User: The target is an SH3 domain-containing protein from Breznakia, possibly just one domain of it, and the binder is a nanobody.

Target: MEVYVIENHDGEGKFPTFPKGSKVENIIPCKQYTYWSSGVIDGYETYIPNTYIENNCLNCDYNPTELVVKAKDCVELIKVVFDWGYVKSKHGEYGWLPFGILYMK

Starting design: QVQLQESGGGLVQAGGSLRLSCAASGYTLRGYPVGWYRQAPGKEREFVAAITWLELTNYADSVKGRFTISRDNAKNTVYLQMNSLKPEDTAVYYCAAKRSLTSFKPYWGQGTQVTVSS

Structure prediction before any mutation:
Amino acid sequence: MEVYVIENHDGEGKFPTFPKGSKVENIIPCKQYTYWSSGVIDGYETYIPNTYIENNCLNCDYNPTELVVKAKDCVELIKVVFDWGYVKSKHGEYGWLPFGILYMK
Amino acid sequence: QVQLQESGGGLVQAGGSLRLSCAASGYTLRGYPVGWYRQAPGKEREFVAAITWLELTNYADSVKGRFTISRDNAKNTVYLQMNSLKPEDTAVYYCAAKRSLTSFKPYWGQGTQVTVSS
């Protein structure tokens, strides 16, 4: 689904794709991003949706990279997980954006 | 510039109620979670409650059932309804807005004093 961005977002962090089965260490539930947790995967400190963790391991492939966008950019919305959208830019880049800054029309 | 402004603090008797407001200017709360924290004299700042854009909530155990966080996105404002207040709730209350999971420190407000007398 094609959507557009209504607010700038400055994402940071570049992460590899962590394969299904990767161990998640130091899992701590986030206070402000409900149903997300902080954790360490393969030495990377990052954030993981709680539904992606099963028995302290990833249950799917996961890349936590946030996309950098400007207002009025168009992106393809792929899925939504607990207030975050996973999107593809028109340049073929994949990343996460807050769902609330995406507009469907 | 991003600014958060808390209001609604004051002096109240134990068992009473207050409603705190956190209004944002130069910054929209659309799409982002907002949290309330508090700090009593001589103590570290502690988490109170948070609400996401989709209104998922999280509460500290010490306030569950007494405090309710809500948001009015048309007014760019988040509220903390505090009921059944106890002297232990006395603190400066701060709102915080967080724009990224991984990389940004929260934006903090200036704080509002809540004093609960016995």
């Amino acid at each position: 689904m094609e959507v557009y961005v209504i607010e700038n977002h400055d994402g940071e962090g570049k992460f590899p794709t962590f394969p299904k089965g990767s161990k998640v260490e130091n899992i701590i539930p986030c206070k402000q991003y409900t149903y997300w947790s902080s954790g360490v995967i393969d030495g990377y400190e990052t954030y993981i949706p709680n539904t992606y963790i099963e028995n302290n391991c990833l249950n799917c492939d996961y890349n936590p990279t946030e996309l950098v966008v400007k207002a009025k950019d168009c992106v393809e919305l792929i899925k939504v997980v607990f207030d975050w959208g996973y999107v593809k830019s028109k340049h073929g880049e994949y990343g996460w954006l807050p769902f609330g800054i995406l507009y469907m029309k | 510039q991003v600014q958060l402004q808390e209001s609604g603090g004051g002096l109240v008797q134990a068992g009473g109620s207050l409603r705190l407001s956190c209004a944002a200017s130069g910054y929209t709360l659309r799409g982002y979670p907002v949290g309330w924290y508090r700090q009593a004299p001589g103590k570290e700042r502690e988490f109170v409650a948070a609400i996401t854009w989709l209104e998922l909530t999280n509460y500290a155990d010490s306030v569950k059932g007494r405090f309710t966080i809500s948001r009015d996105n048309a007014k760019n404002t988040v509220y903390l309804q505090m009921n059944s207040l106890k002297p232990e709730d006395t603190a400066v209350y701060y709102c915080a807005a967080k724009r990224s999971l991984t990389s940004f420190k929260p934006y903090w407000g200036q704080g509002t004093q809540v004093t609960v007398s016995s």

How does it sit?

Expert: The binder's CDR1 lies against target Gln32, Tyr33 and Gly100, while CDR2 meets target Asp83. CDR3 reaches an aromatic patch that includes target Trp36, Tyr47 and Trp84. Numbering runs sequentially along each chain, without an antibody scheme. Every structure, gain, loss and tie here is computed, not measured.

User: Mutations go into the template, the best design so far. What does F104W do? Binder Phe104 has no steady target contact.

Expert: Binding is predicted to stay about the same. The tryptophan only grazes target Glu12, so its larger ring apparently adds little.

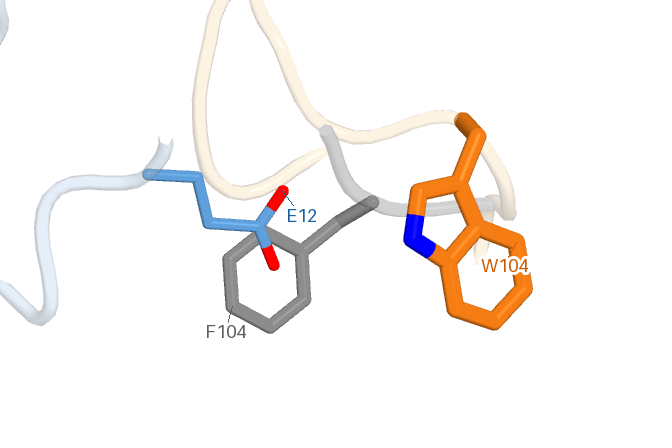
F104W near target Glu12, with the old side chain gray, the new one orange and target residues blue. The close-ups each come from a single predicted structure, whose polar contacts are dashed; the text goes by what most predictions agree on, which may be fewer bonds.

User: And A96E+L101F? Ala96 brushes target Gln32. Leu101 rests against target Tyr33, Trp36, Tyr47 and Trp84, and its backbone hydrogen-bonds to target Tyr47 and Glu66.

Expert: Predicted binding is essentially unchanged. Glu96 bonds to target Gln32 while binder Tyr37 stops doing so. Phe101 keeps the aromatic neighbors without the backbone bonds, so gains and losses may cancel.

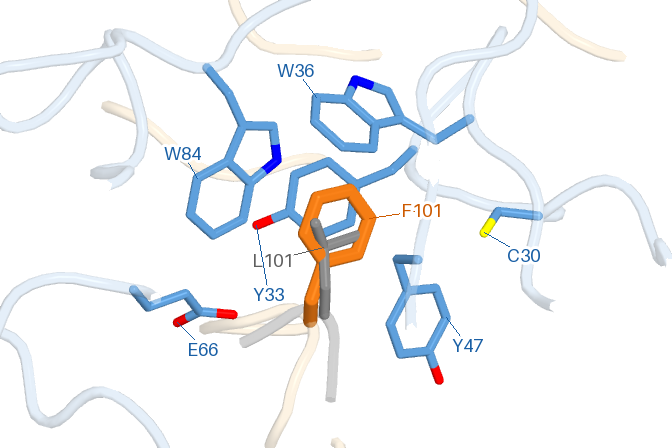
L101F among target Tyr33, Trp36, Tyr47 and Trp84.

User: What about Y32K+F104I? Tyr32 hydrogen-bonds to target His9 and touches target Pro98 and Ile101, while Phe104 has no lasting partner.

Expert: This design is predicted to bind far worse, with no reliable placement. Lysine may suit that nonpolar surface poorly, but neither mutation is isolated.

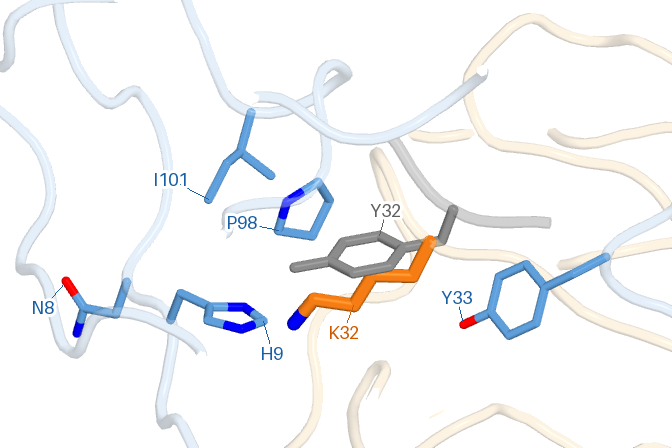
Y32K with target His9, Pro98 and Ile101.

User: T52V? Thr52 sits against target Asp83 and hydrogen-bonds to it.

Expert: It is predicted to diminish binding sharply, leaving the pose uncertain. Valine has threonine's shape without its hydroxyl, which suggests the carboxylate needs that polar partner.

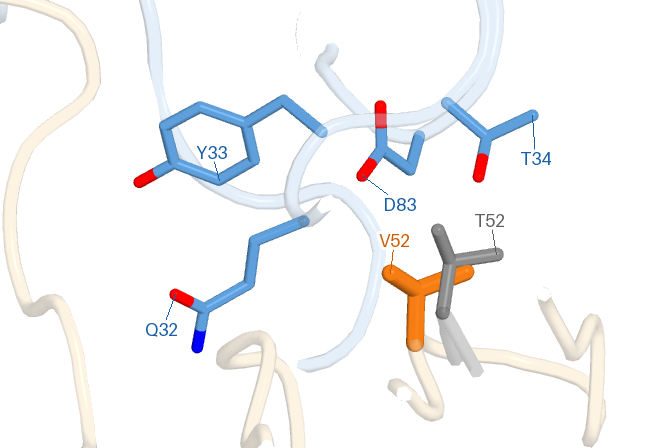
T52V beside target Asp83.

User: How does R30E fare? Arg30 contacts target Ile6 and Gly100, bonding to the latter's backbone.

Expert: The design is predicted to bind much more weakly, and no dependable pose emerges. Glutamate cannot donate that hydrogen bond, and nearby target Glu7 may repel it.

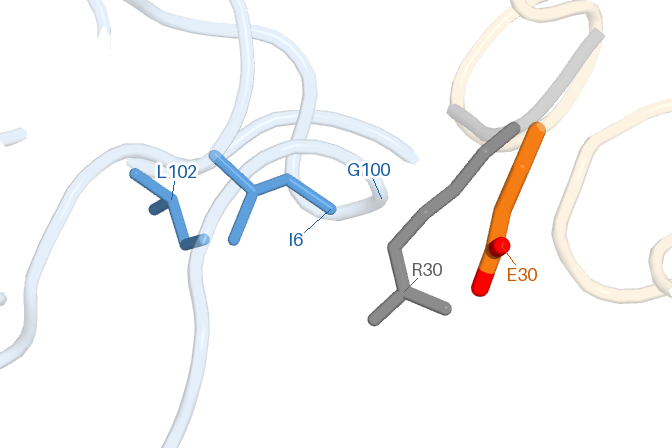
R30E with target Ile6 and Gly100.

User: Gly35 only skims target Gln32. What happens with G35N?

Expert: It is predicted to diminish binding greatly, and the binder's position becomes unclear. There may be no room for a side chain here.

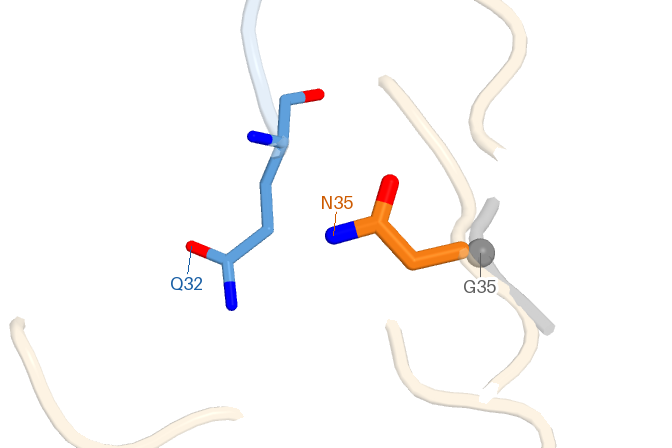
G35N near target Gln32.

User: And G31D? Gly31 lightly touches target Pro98, Gly100 and Ile101.

Expert: This design is predicted to bind far worse and lacks a convincing pose. Aspartate would probably press a charge against nonpolar surface, and the loop may need glycine's flexibility.

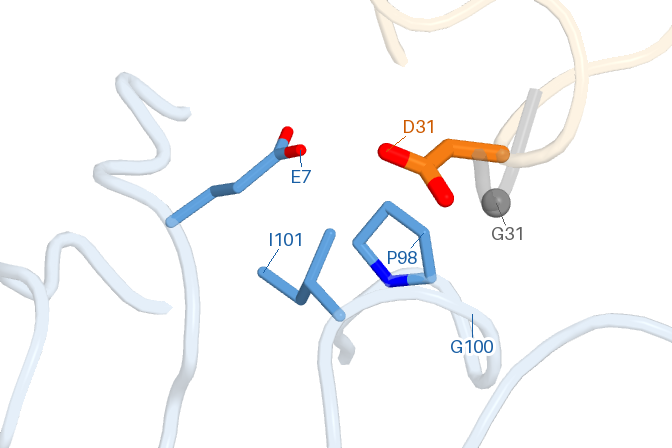
G31D with target Pro98, Gly100 and Ile101.

User: What about P33A+V34I? Binder Pro33 lies against target Gln32 and Tyr33, and Val34 grazes target Gln32.

Expert: The pair is predicted to boost binding greatly and becomes the template. Ala33 keeps those contacts and adds a backbone bond to target Gln32, plausibly because alanine has the amide hydrogen proline lacks. Ile34 still makes little contact, though its contribution cannot be separated. Binder Gly31 and Thr52 now engage target Tyr33, while binder Tyr32 leaves target Pro98 and Ile101.

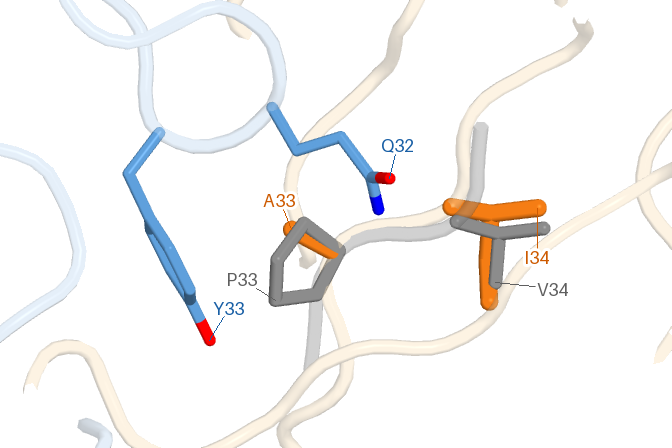
P33A+V34I beside target Gln32 and Tyr33.

User: N58R+L101Y? Asn58 bonds to the backbone of target Lys31, and Leu101 occupies the aromatic patch.

Expert: Together they are predicted to diminish binding severely, with no trustworthy pose. Arginine might be repelled by that lysine, or tyrosine might crowd the patch.

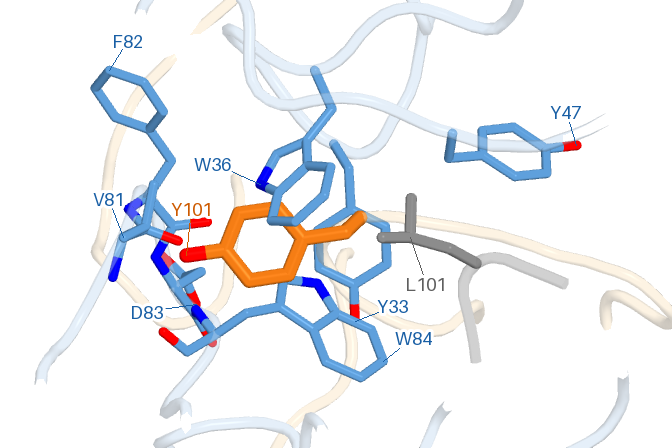
L101Y laid onto the template's pose, with target Tyr33, Trp36, Tyr47 and Trp84.

User: What about R30K, at the arginine touching target Ile6 and bonding to target Gly100?

Expert: It is predicted to bind more weakly. Lys30 keeps the Ile6 contact but loses Gly100. Positive charge alone seems insufficient, and arginine's reach and bonding geometry probably matter.

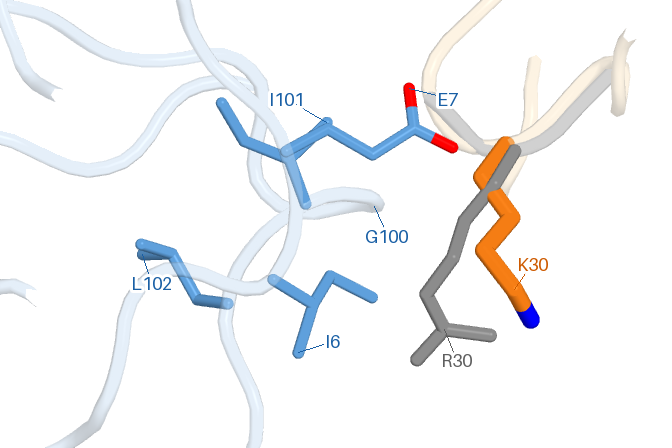
R30K with target Ile6, Glu7 and Gly100.

User: And R30D+T102D? Arg30 has those same contacts. Thr102 touches target Tyr47, bonds to the backbone of target Glu12 and uses its own backbone to bond to target Glu66.

Expert: This design is predicted to bind much worse, without a settled pose. Losing arginine could suffice, judging by its other replacements, though Asp102 also brings negative charge near target glutamates.

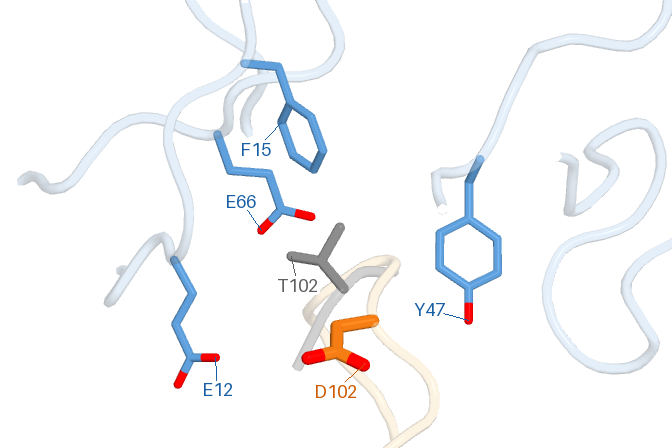
T102D with target Glu12, Tyr47 and Glu66.

User: W53T? Trp53 covers target Gly100, and its backbone bonds to target Asp83.

Expert: Little change in binding is predicted. Thr53 gives up Gly100 and bonds to the backbone of Asp83, while binder Lys98 gains contacts with target Tyr33 and Tyr47. The large ring appears dispensable.

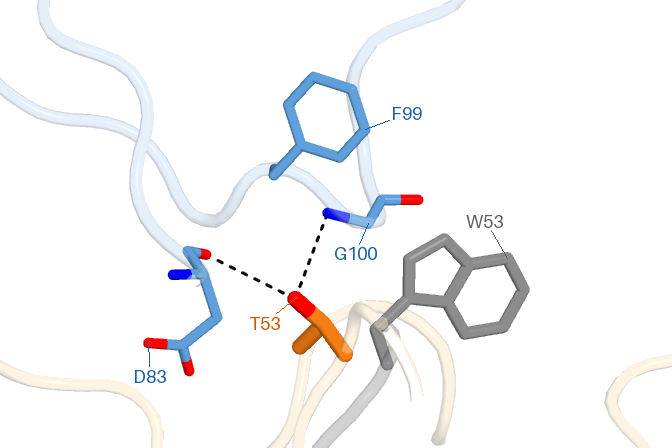
W53T with target Asp83 and Gly100.

User: How about L54V? Leu54 touches target Asp83 and Phe99, with a backbone bond to Asp83.

Expert: It is predicted to bind about as well as the template. Val54 loses the bond but still touches both residues, so a smaller nonpolar side chain seems adequate.

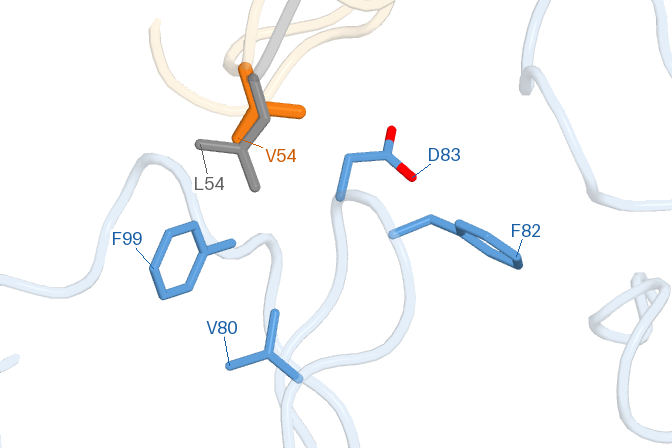
L54V with target Asp83 and Phe99.

User: And A50V+L54I? Ala50 sits against target Gln32, and Leu54 against target Asp83 and Phe99.

Expert: These are predicted to diminish binding. Val50 still meets Gln32, while Ile54 keeps the Asp83 bond and trades Phe99 for target Phe82. Since position 54 tolerates valine, crowding at 50 is plausible but unproven.

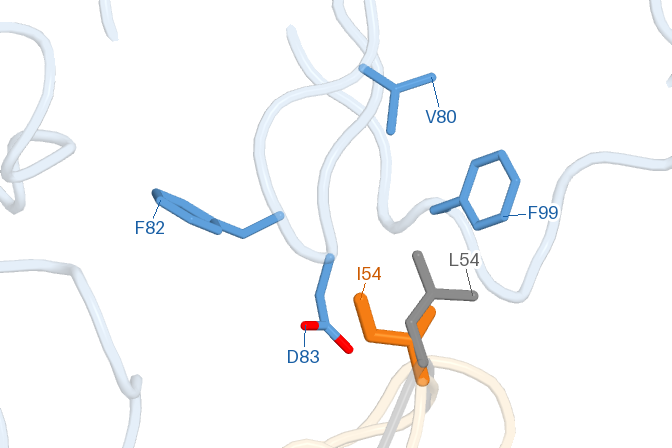
L54I with target Phe82, Asp83 and Phe99.

User: What does Y32A+W53L do? Tyr32 now just brushes target Tyr33, while Trp53 meets target Asp83 and Gly100.

Expert: The design is predicted to bind far more weakly. Ala32 still grazes Tyr33, and Leu53 keeps its Asp83 bond while touching target Tyr33 and Pro98. Binder Gly31 and Arg99 lose backbone bonds to target Tyr33. The contacts hardly explain so large a drop, but Tyr32 may support the loop, as both designs replacing it fare badly.

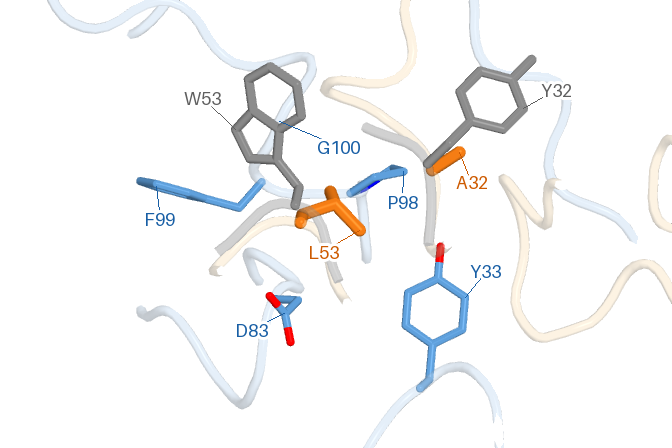
Y32A+W53L with target Tyr33, Asp83 and Pro98.

User: K98L? Lys98 bonds to target Tyr33 through its backbone.

Expert: This design is predicted to bind more tightly and becomes the template. Leu98 nestles against target Tyr33 and Tyr47, whose rings probably suit a nonpolar neighbor better than a charged one. Binder Ser100 gains a backbone bond to target Tyr33, and binder Leu101 bonds to target Thr46 and pairs backbones with target Tyr47.

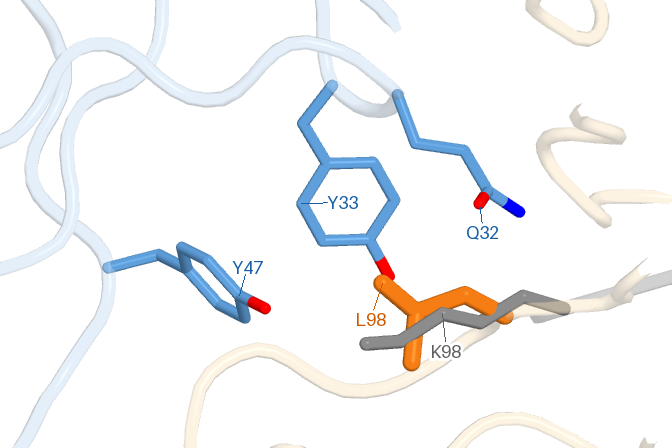
K98L with target Tyr33 and Tyr47.

User: What about I34N+L101F? Ile34 skims target Gln32. Leu101 now contacts target Trp36, Trp84 and Trp96, with backbone bonds to target Thr46, Tyr47 and Glu66.

Expert: They are predicted to diminish binding substantially. Asn34 still only skims Gln32. Phe101 stays among the aromatics but retains only the Glu66 bond, and binder Leu98 loses target Tyr47. Phe101 is tolerated alongside Glu96 in the starting design, so a polar residue at the usually inward-facing position 34 may be the problem, though the template also differs.

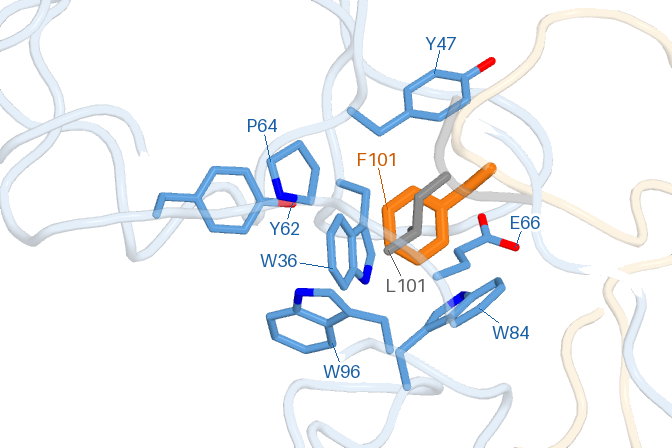
L101F with target Trp36, Tyr47, Glu66 and Trp84.

User: And R99K+F104H? Arg99 forms a salt bridge with target Glu7, bonds to target Asn8 and Tyr33, and touches target Pro98. Phe104 now lies against target Ser38, Glu45, Thr46 and Tyr47.

Expert: This design is predicted to bind worse. Lys99 preserves arginine's contacts, whereas His104 holds none steadily. That points toward the lost phenylalanine packing, without isolating it.

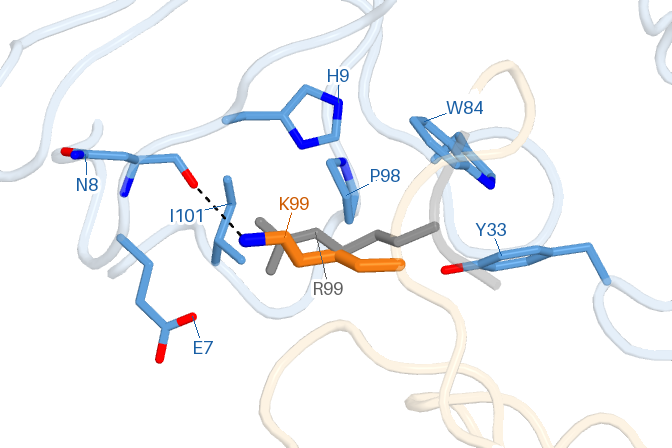
R99K with target Glu7, Asn8, Tyr33 and Pro98.

User: Which design is best overall?

Expert: The one carrying P33A+V34I+K98L, which is predicted to bind far better than the start and has a confidently modelled interface.

Its sequence: QVQLQESGGGLVQAGGSLRLSCAASGYTLRGYAIGWYRQAPGKEREFVAAITWLELTNYADSVKGRFTISRDNAKNTVYLQMNSLKPEDTAVYYCAALRSLTSFKPYWGQGTQVTVSS

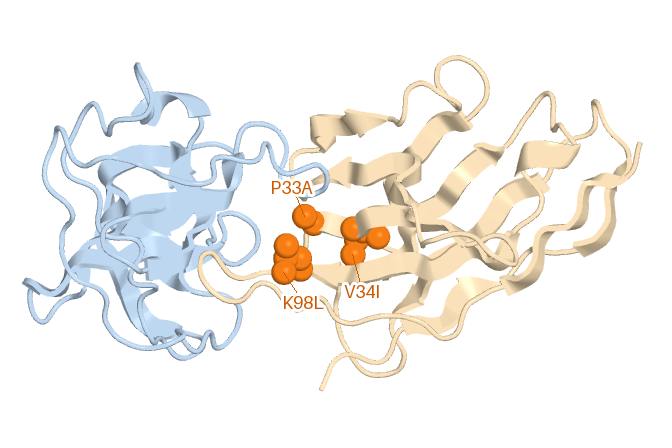
The final complex, with the target pale blue, the binder pale orange and the changed side chains as orange spheres.

User: What does this target want from a binder?

Expert: The predictions favor nonpolar side chains against its aromatic patch, with backbone hydrogen bonds around them. Binder Leu98 covers target Tyr33 and Tyr47, Leu101 meets the tryptophans, and Phe104 lies along target Thr46 and Tyr47. Near target Gln32, they favor Ala33 together with Ile34.

The favored polar anchors are binder Arg30 for the backbone of target Gly100 and the Thr52 hydroxyl for target Asp83, with a positive residue at 99 facing target Glu7. Binder positions 53 and 54 tolerate threonine and valine, respectively.

The predictions argue against replacing Arg30, even with lysine, removing the hydroxyl at 52, or putting aspartate at Gly31 or asparagine at Gly35. Paired mutations suggest, less firmly, keeping Tyr32 and Ala50 and avoiding a polar residue at 34.